The binder covers a short stretch near the N-terminus of NADH-quinone oxidoreductase subunit C from a Nitrososphaeria archaeon: a helix, a connecting loop and a strand. The binder is a 122-residue nanobody, numbered sequentially along its chain. All structures and binding outcomes here are computed predictions, and none is an assay measurement.

Target sequence: MSEVWISKFYELKDVKISKEKNRIMIETSPDKIVETCRFITTKLGIHHLVTITGIDEGEKICIIYHFWGQHNFVNILVRIEKTNPRINSITNVVPGAIFYEAEVHDMLGVIFEGNSLMEGRLLLPDTYPSDLPPPLRKEANPEEIRRRMGLE

Starting design: QVQLQESGGGLVQAGGSLRLSCAASGSINRDNDMGWYRQAPGKEREFVATIDWDGDAVYADSVKGRFTISRDNAKNTVYLQMNSLKPEDTAVYYCAVFRKTGNTIDLNSPYWGQGTQVTVSS

Predicted starting complex, target first:
Amino acid sequence: MSEVWISKFYELKDVKISKEKNRIMIETSPDKIVETCRFITTKLGIHHLVTITGIDEGEKICIIYHFWGQHNFVNILVRIEKTNPRINSITNVVPGAIFYEAEVHDMLGVIFEGNSLMEGRLLLPDTYPSDLPPPLRKEANPEEIRRRMGLE
Amino acid sequence: QVQLQESGGGLVQAGGSLRLSCAASGSINRDNDMGWYRQAPGKEREFVATIDWDGDAVYADSVKGRFTISRDNAKNTVYLQMNSLKPEDTAVYYCAVFRKTGNTIDLNSPYWGQGTQVTVSS
């Protein structure tokens, strides 16, 4: 049973895969994110997107798509250039991703091409200064943000 | 570096059998899965089968029950026994060697052989 669905990963191209017990990490390139998510959901039957997380690594932003199903955690990891932080939205494959992508957009400044919420803010207030970096980027200064927003 | 030499391809009638071999030079160990892919004219290269060091094999759905992959670790050689061949199995068959470090498998840059032609006539 456990060997059958892991074996389907060899059908993917241009990925790095690691497995530890019931945790699978798939590292792929940004241009493969939609096709990789389609593989996870349609070929492996792992349909539940738990969340999307983002991490500012300095030169790159790491985006992790957290899936659960068939008693396995499947994480898809991509890295995009922080200076050109764009990636295709997965909402056409996983409609439930729409708010998770908008959250990463608000906090890290990533543009998910095809997500209808990229023109606004989900979590950040309208008063957040547009000339300040997104709050979870390394260059963000919490004291300056608090001062500029008039918070005590 | 790993260099791969395929052999065993050829022309065969539908329903027939062929056995492909691929000998690897260089260091092959427990960190290397070996496999076979194929490419028909005008199509993308597609997965056929892989086998790890311990002999655990994985097959594409289209070849299950007809093809058997095996490896001889002493000879650094992987084999593909192809039975009940069909015209749609016609392709160039490529040997591949993957790097595996612990539980991590890198599918980005396998070593590829030059390919061997398999032609199944009706």

At the start, binder Asp33, Tyr37, Phe47, Thr50, Ile105 and Leu107 gather around Tyr10 on the target's helix. Framework Glu44 forms a salt bridge with Lys13 in the target's loop. CDR3 runs along the loop and strand, where binder Asn103, Ile105 and Leu107 pair their backbones with target Lys19, Ile17 and Val15, respectively. Each trial modifies the best design so far, the incumbent, and is compared with it.

Trial 1 makes V58I in CDR2 and L107N in CDR3, and the predicted binding outcome is a loss. In the incumbent, Val58 rests against target Ser7 and Leu107 against target Tyr10 and Val15. The variant has no reliable pose. A polar amide probably suits that hydrophobic patch poorly, though the larger residue at 58 may contribute.

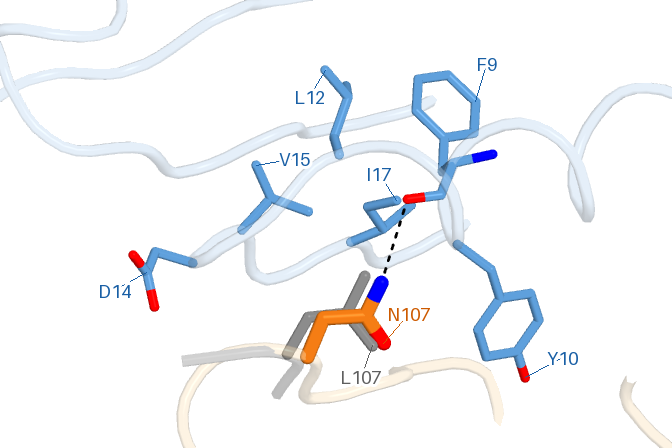
L107N among target Tyr10, Leu12 and Val15, with the old side chain gray, the new one orange and target residues blue. Each close-up shows one of several predicted models, with close polar atoms joined by dashes; some don't hold up in repeat predictions, and the text doesn't count them.

Trial 2 makes F98L in CDR3, and this form is predicted to grip the target more tightly. Phe98 has no lasting target contact, whereas Leu98 packs against target Tyr10, perhaps because a smaller, more flexible side chain fits beside the ring. Binder Phe47 trades target Glu11 for Ser7, and the backbone of binder Tyr59 gains a hydrogen bond to Ser7. Hydrogen bonds from binder Asp33 to target Tyr10 and from binder Arg45 to target Lys13 disappear. The variant becomes the incumbent.

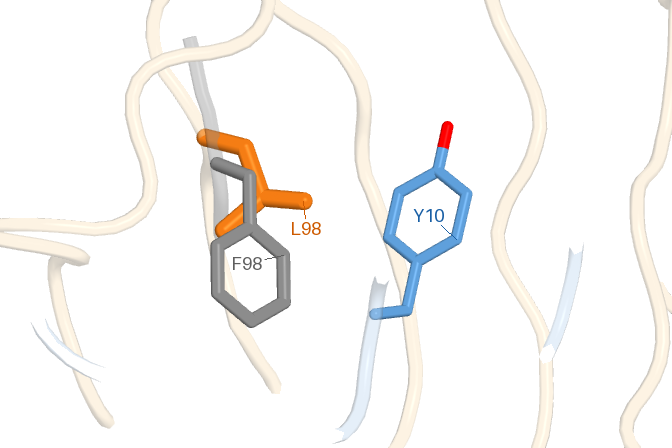
F98L beside target Tyr10.

Trial 3 pairs Y59Q in CDR2 with L107Q, after which the binder is expected to bind far more weakly. No dependable pose remains. Tyr59 bonds to target Ser7 through its backbone, which glutamine could also offer. Leu107 uses its side chain against target Tyr10 and Val15, so a polar replacement there is the likelier cause.

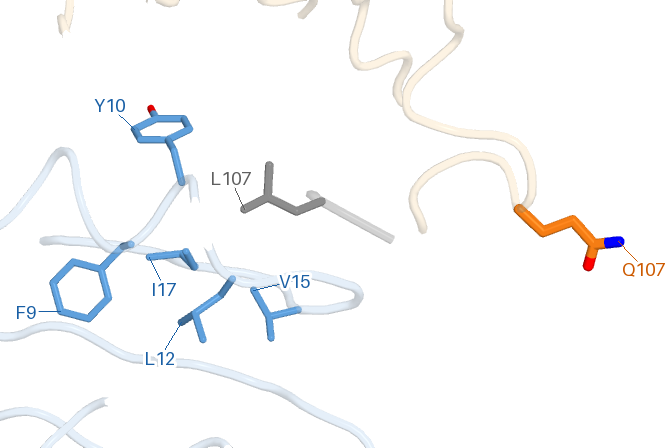
L107Q laid onto the earlier design's pose, near target Tyr10, Leu12 and Val15.

Trial 4 combines T50I in CDR2 with S109N in CDR3, and the computed outcome is a gain. Position 50 lies against target Tyr10 before and after, while neither residue at 109 holds a steady contact. Isoleucine offers the ring more hydrocarbon surface than threonine, but the trial cannot apportion the credit. Both changes are carried forward.

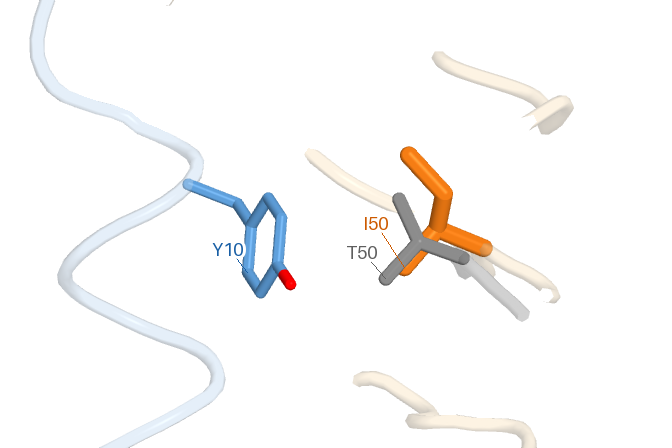
T50I beside target Tyr10.

Trial 5 makes I50Y and, in CDR3, I105Y, and this form's predicted grip is much looser. Both isoleucines pack against target Tyr10 in the incumbent, and the variant cannot be placed with confidence. Two added aromatic rings plausibly crowd the space around the target's own ring, and may disturb the backbone pairing between binder residue 105 and target Ile17.

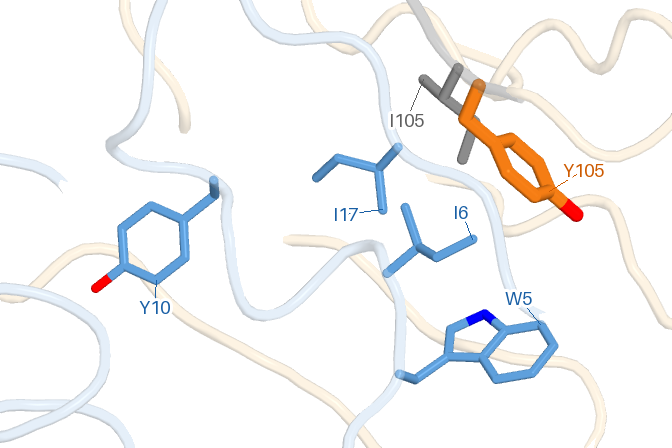
I105Y near target Trp5, Ile6, Tyr10 and Ile17.

Trial 6 makes I50W alone, and the binder is predicted to bind far more weakly. The fit of Ile50 against target Tyr10 gives way to an uncertain pose. This time the loss belongs to position 50, and it suggests that there is too little room for a large aromatic side chain.

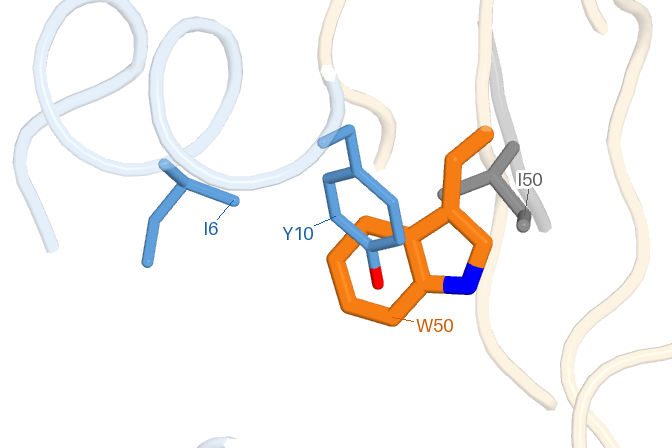
I50W near target Ile6 and Tyr10.

Trial 7 makes T104I and N108S, both in CDR3, and the predicted result is a wash. Thr104 leans on target Ser18, whereas Ile104 leans on target Lys16. Ser108 keeps the contact that Asn108 has with target Asp14 but gives up Val15. A branched residue at 104 and a small polar one at 108 appear acceptable together, but neither change is kept.

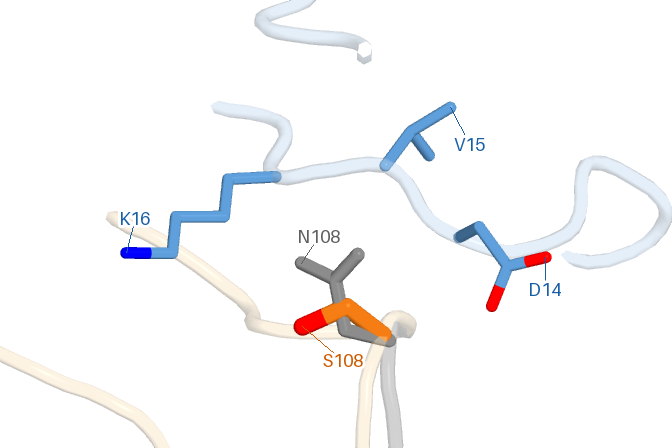
N108S near target Asp14, Val15 and Lys16.

Trial 8 makes R99K and I105L in CDR3, and this form grips the target more tightly in the prediction. Neither residue at 99 has a steady target contact. Leu105 keeps both the packing on target Tyr10 and the backbone bond to target Ile17. Nearby, binder Asn103 regains its backbone pairing with target Lys19, and Thr104 settles against target Lys16. Leucine's different branching may seat CDR3 better along the strand, although Lys99 could act indirectly. Both changes join the incumbent.

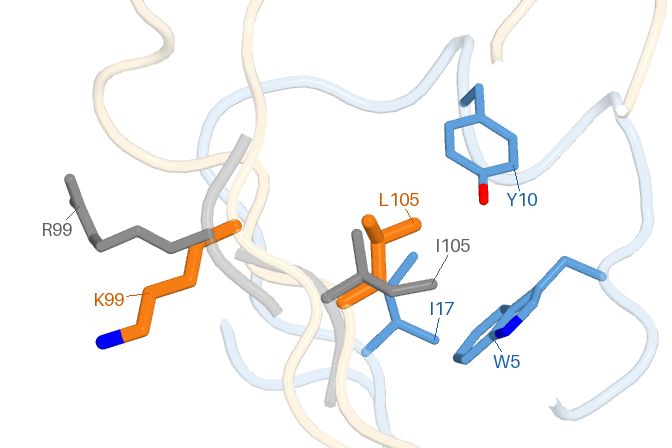
I105L and R99K, with target Trp5, Tyr10 and Ile17.

Trial 9 makes I50T and A57P in CDR2, and the binder is expected to bind about as strongly as before. Thr50 packs on target Tyr10 as Ile50 does, and position 57 has no lasting contact either way. Binder Leu107 adds a backbone bond to target Asp14. Unless proline offsets a cost, either compact residue serves at 50, which cautions against crediting isoleucine alone for trial 4. The incumbent stays.

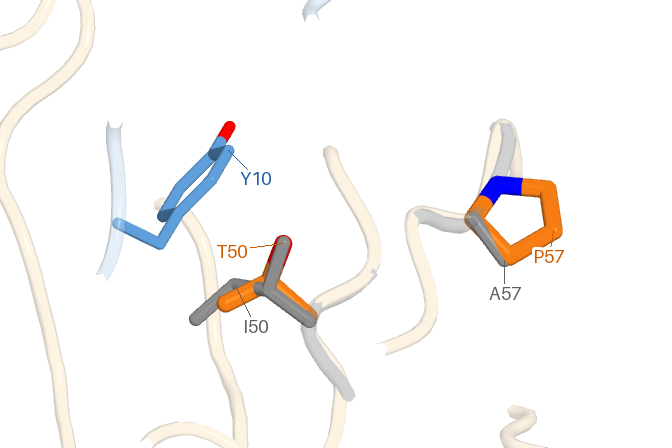
I50T and A57P, with target Tyr10.

Trial 10 makes D106I in CDR3, and the computed outcome is a large loss. Asp106 lies against target Lys16, and with isoleucine there no trustworthy pose emerges. The likely reason is that an acidic side chain complements the lysine's positive charge, which a hydrocarbon cannot do.

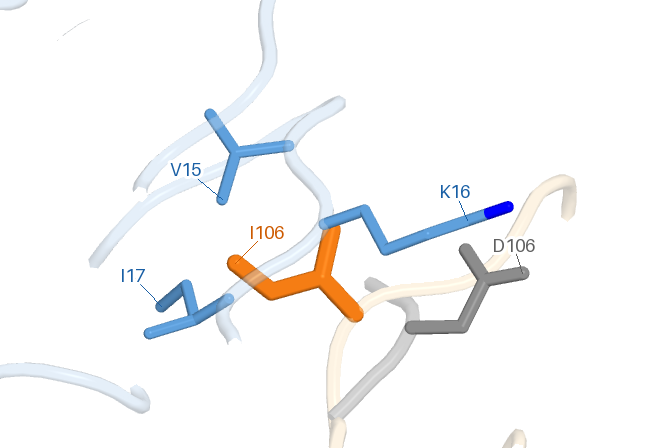
D106I laid onto the earlier design's pose, near target Val15, Lys16 and Ile17.

Trial 11 pairs D56E in CDR2 with T104I, and this form is predicted to grip about as tightly as the incumbent. Neither acid at 56 engages the target steadily. Ile104 retains Thr104's packing against target Lys16 but loses its hydrogen bond to target Ser18. That bond therefore looks dispensable, at least when a similarly branched side chain takes over. Neither change is adopted.

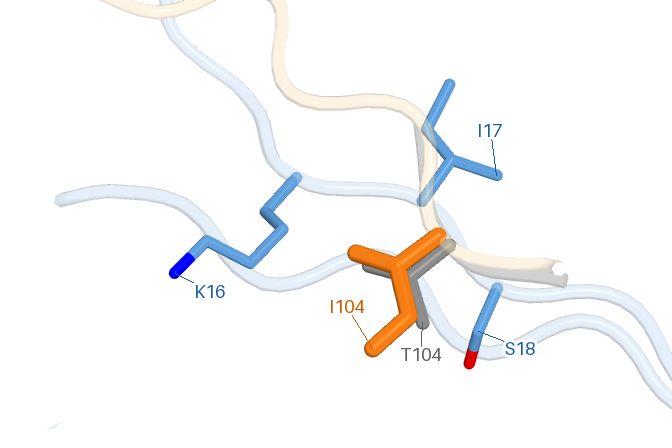
T104I beside target Lys16, Ile17 and Ser18.

Trial 12 makes K100R and T104N in CDR3, after which predicted binding is far weaker. Arg100 only grazes target Tyr10, as Lys100 does. Asn104 rests on target Ser18 but has neither threonine's hydrogen bond to it nor the packing on target Lys16. Binder Leu107 also loses touch with target Leu12. The contacts point toward position 104, though arginine is not cleared.

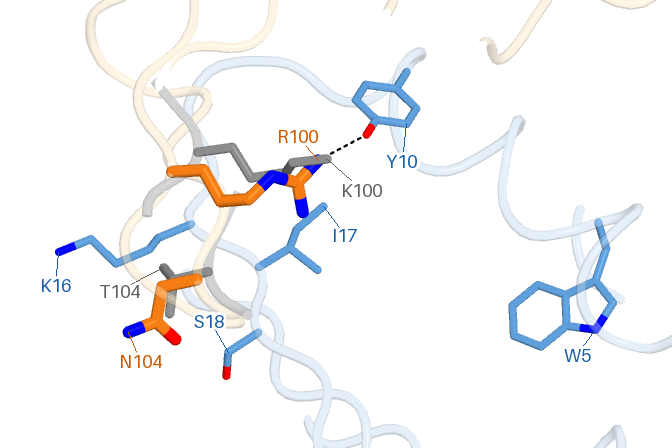
T104N and K100R, with target Tyr10, Lys16 and Ser18.

Trial 13 combines D56P with T104G, and the predicted outcome is a heavy loss. Position 56 still has no steady contact. Gly104 merely brushes target Ile17 and Ser18, without threonine's packing or hydrogen bond. Threonine and isoleucine both branch at the beta carbon and favor an extended backbone, so glycine may loosen this strand pairing. Proline could separately distort CDR2.

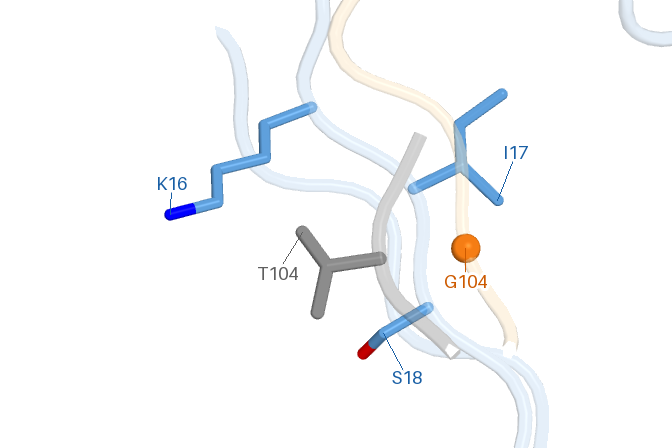
T104G beside target Lys16, Ile17 and Ser18.

Trial 14 makes D33T in CDR1 together with N108G, and this form's modelled grip is much looser. Asp33's glancing contact with target Tyr10 disappears, and Gly108 only skims target Asp14 and Val15, where Asn108 packs against Asp14. Binder Leu107 exchanges target Leu12 for Ile17, and Asn103 loses its backbone pairing with target Lys19. Since serine at 108 is tolerated in trial 7, the added flexibility of glycine may be unsettling CDR3, but the two changes cannot be separated.

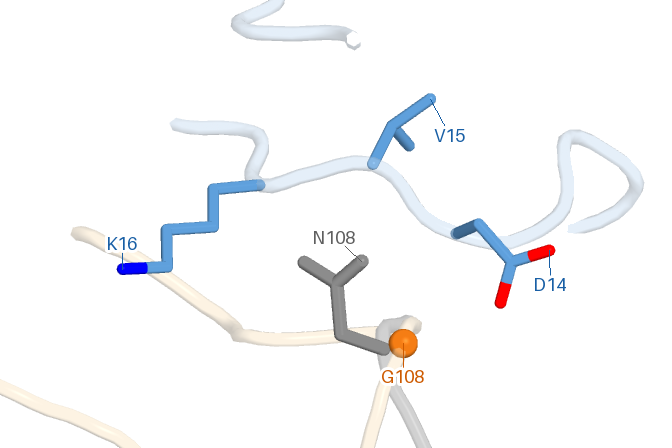
N108G near target Asp14, Val15 and Lys16.

Trial 15 makes Y59I and L107I, and the binder is expected to bind far more weakly. In the incumbent, Tyr59 has only slight contact with target Ser7, while Leu107 nestles among target Tyr10, Leu12 and Val15. The variant has no reliable pose. Isoleucine is just as hydrophobic as leucine, so any penalty at 107 probably comes from shape, though losing Tyr59 may also matter.

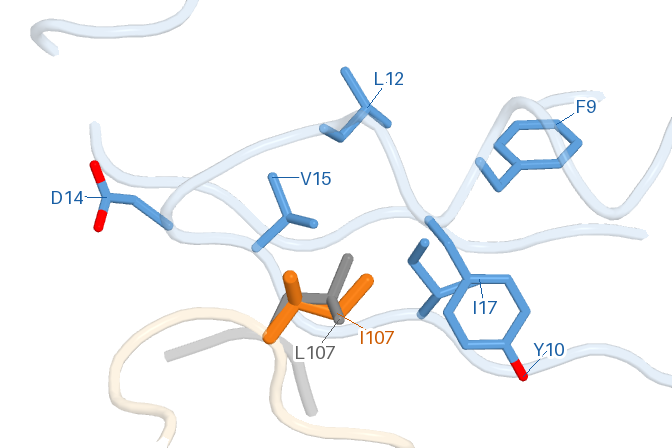
L107I in trial 15, among target Tyr10, Leu12 and Val15.

Trial 16 pairs D54S in CDR2 with L107I, and the computed outcome is a large loss. Asp54 has no steady target contact to give up, yet the pose becomes uncertain. Two losses sharing L107I, with different partners, implicate position 107 without isolating it. Branching next to the backbone may spoil the fit against target Tyr10, Leu12 and Val15, or the backbone bond to Val15.

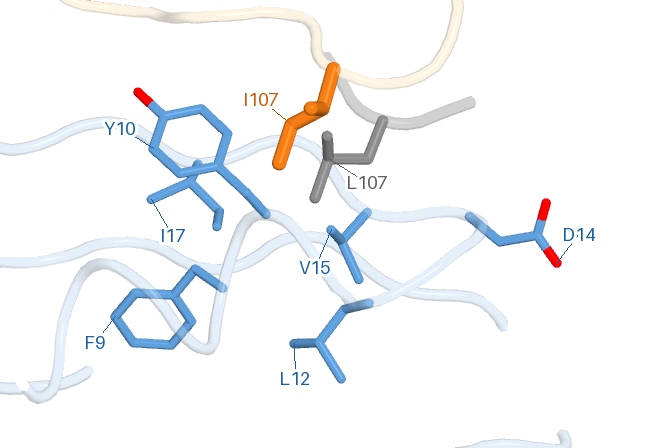
L107I in trial 16, with target Tyr10, Leu12, Val15 and Ile17.

The best design overall is the one from trial 8, carrying T50I, F98L, R99K, I105L and S109N. It is predicted to bind far better than the start, with moderate confidence in the modelled interface.

Final design: QVQLQESGGGLVQAGGSLRLSCAASGSINRDNDMGWYRQAPGKEREFVAIIDWDGDAVYADSVKGRFTISRDNAKNTVYLQMNSLKPEDTAVYYCAVLKKTGNTLDLNNPYWGQGTQVTVSS

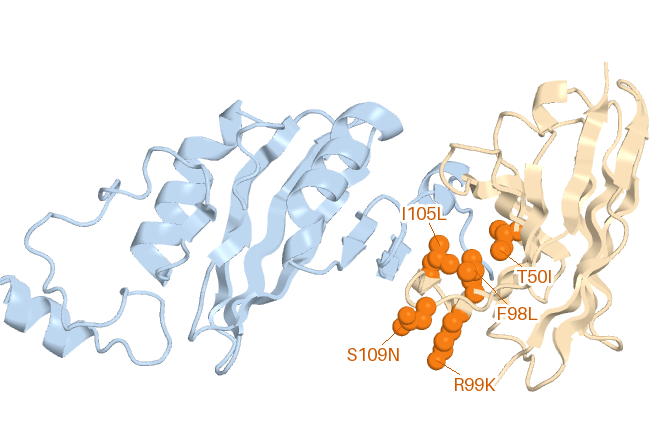
The whole final complex, with the target pale blue, the binder pale orange and side chains that differ from the start as orange spheres.

The predictions favor a binder that surrounds target Tyr10 with modestly sized, mostly aliphatic side chains: leucine at 98, 105 and 107, and isoleucine or threonine at 50. Leu98 is the only gain traced to a single change. Binder Phe47 and Val58 cover target Ser7 and Tyr10, Tyr37 bonds to the Tyr10 backbone, and Glu44 pairs with target Lys13, although of these only Val58 is varied.

Along the target's loop and strand, the predictions favor keeping the backbone pairing of binder residues 103, 105 and 107. They prefer a beta-branched residue at 104, aspartate at 106 facing target Lys16, and asparagine or serine at 108 beside target Asp14. The clearest things to avoid are tryptophan at 50 and isoleucine at 106. Paired changes also argue, less directly, against tyrosine at 50 or 105, asparagine at 104, glycine at 104 or 108, and replacing Leu107, even with isoleucine.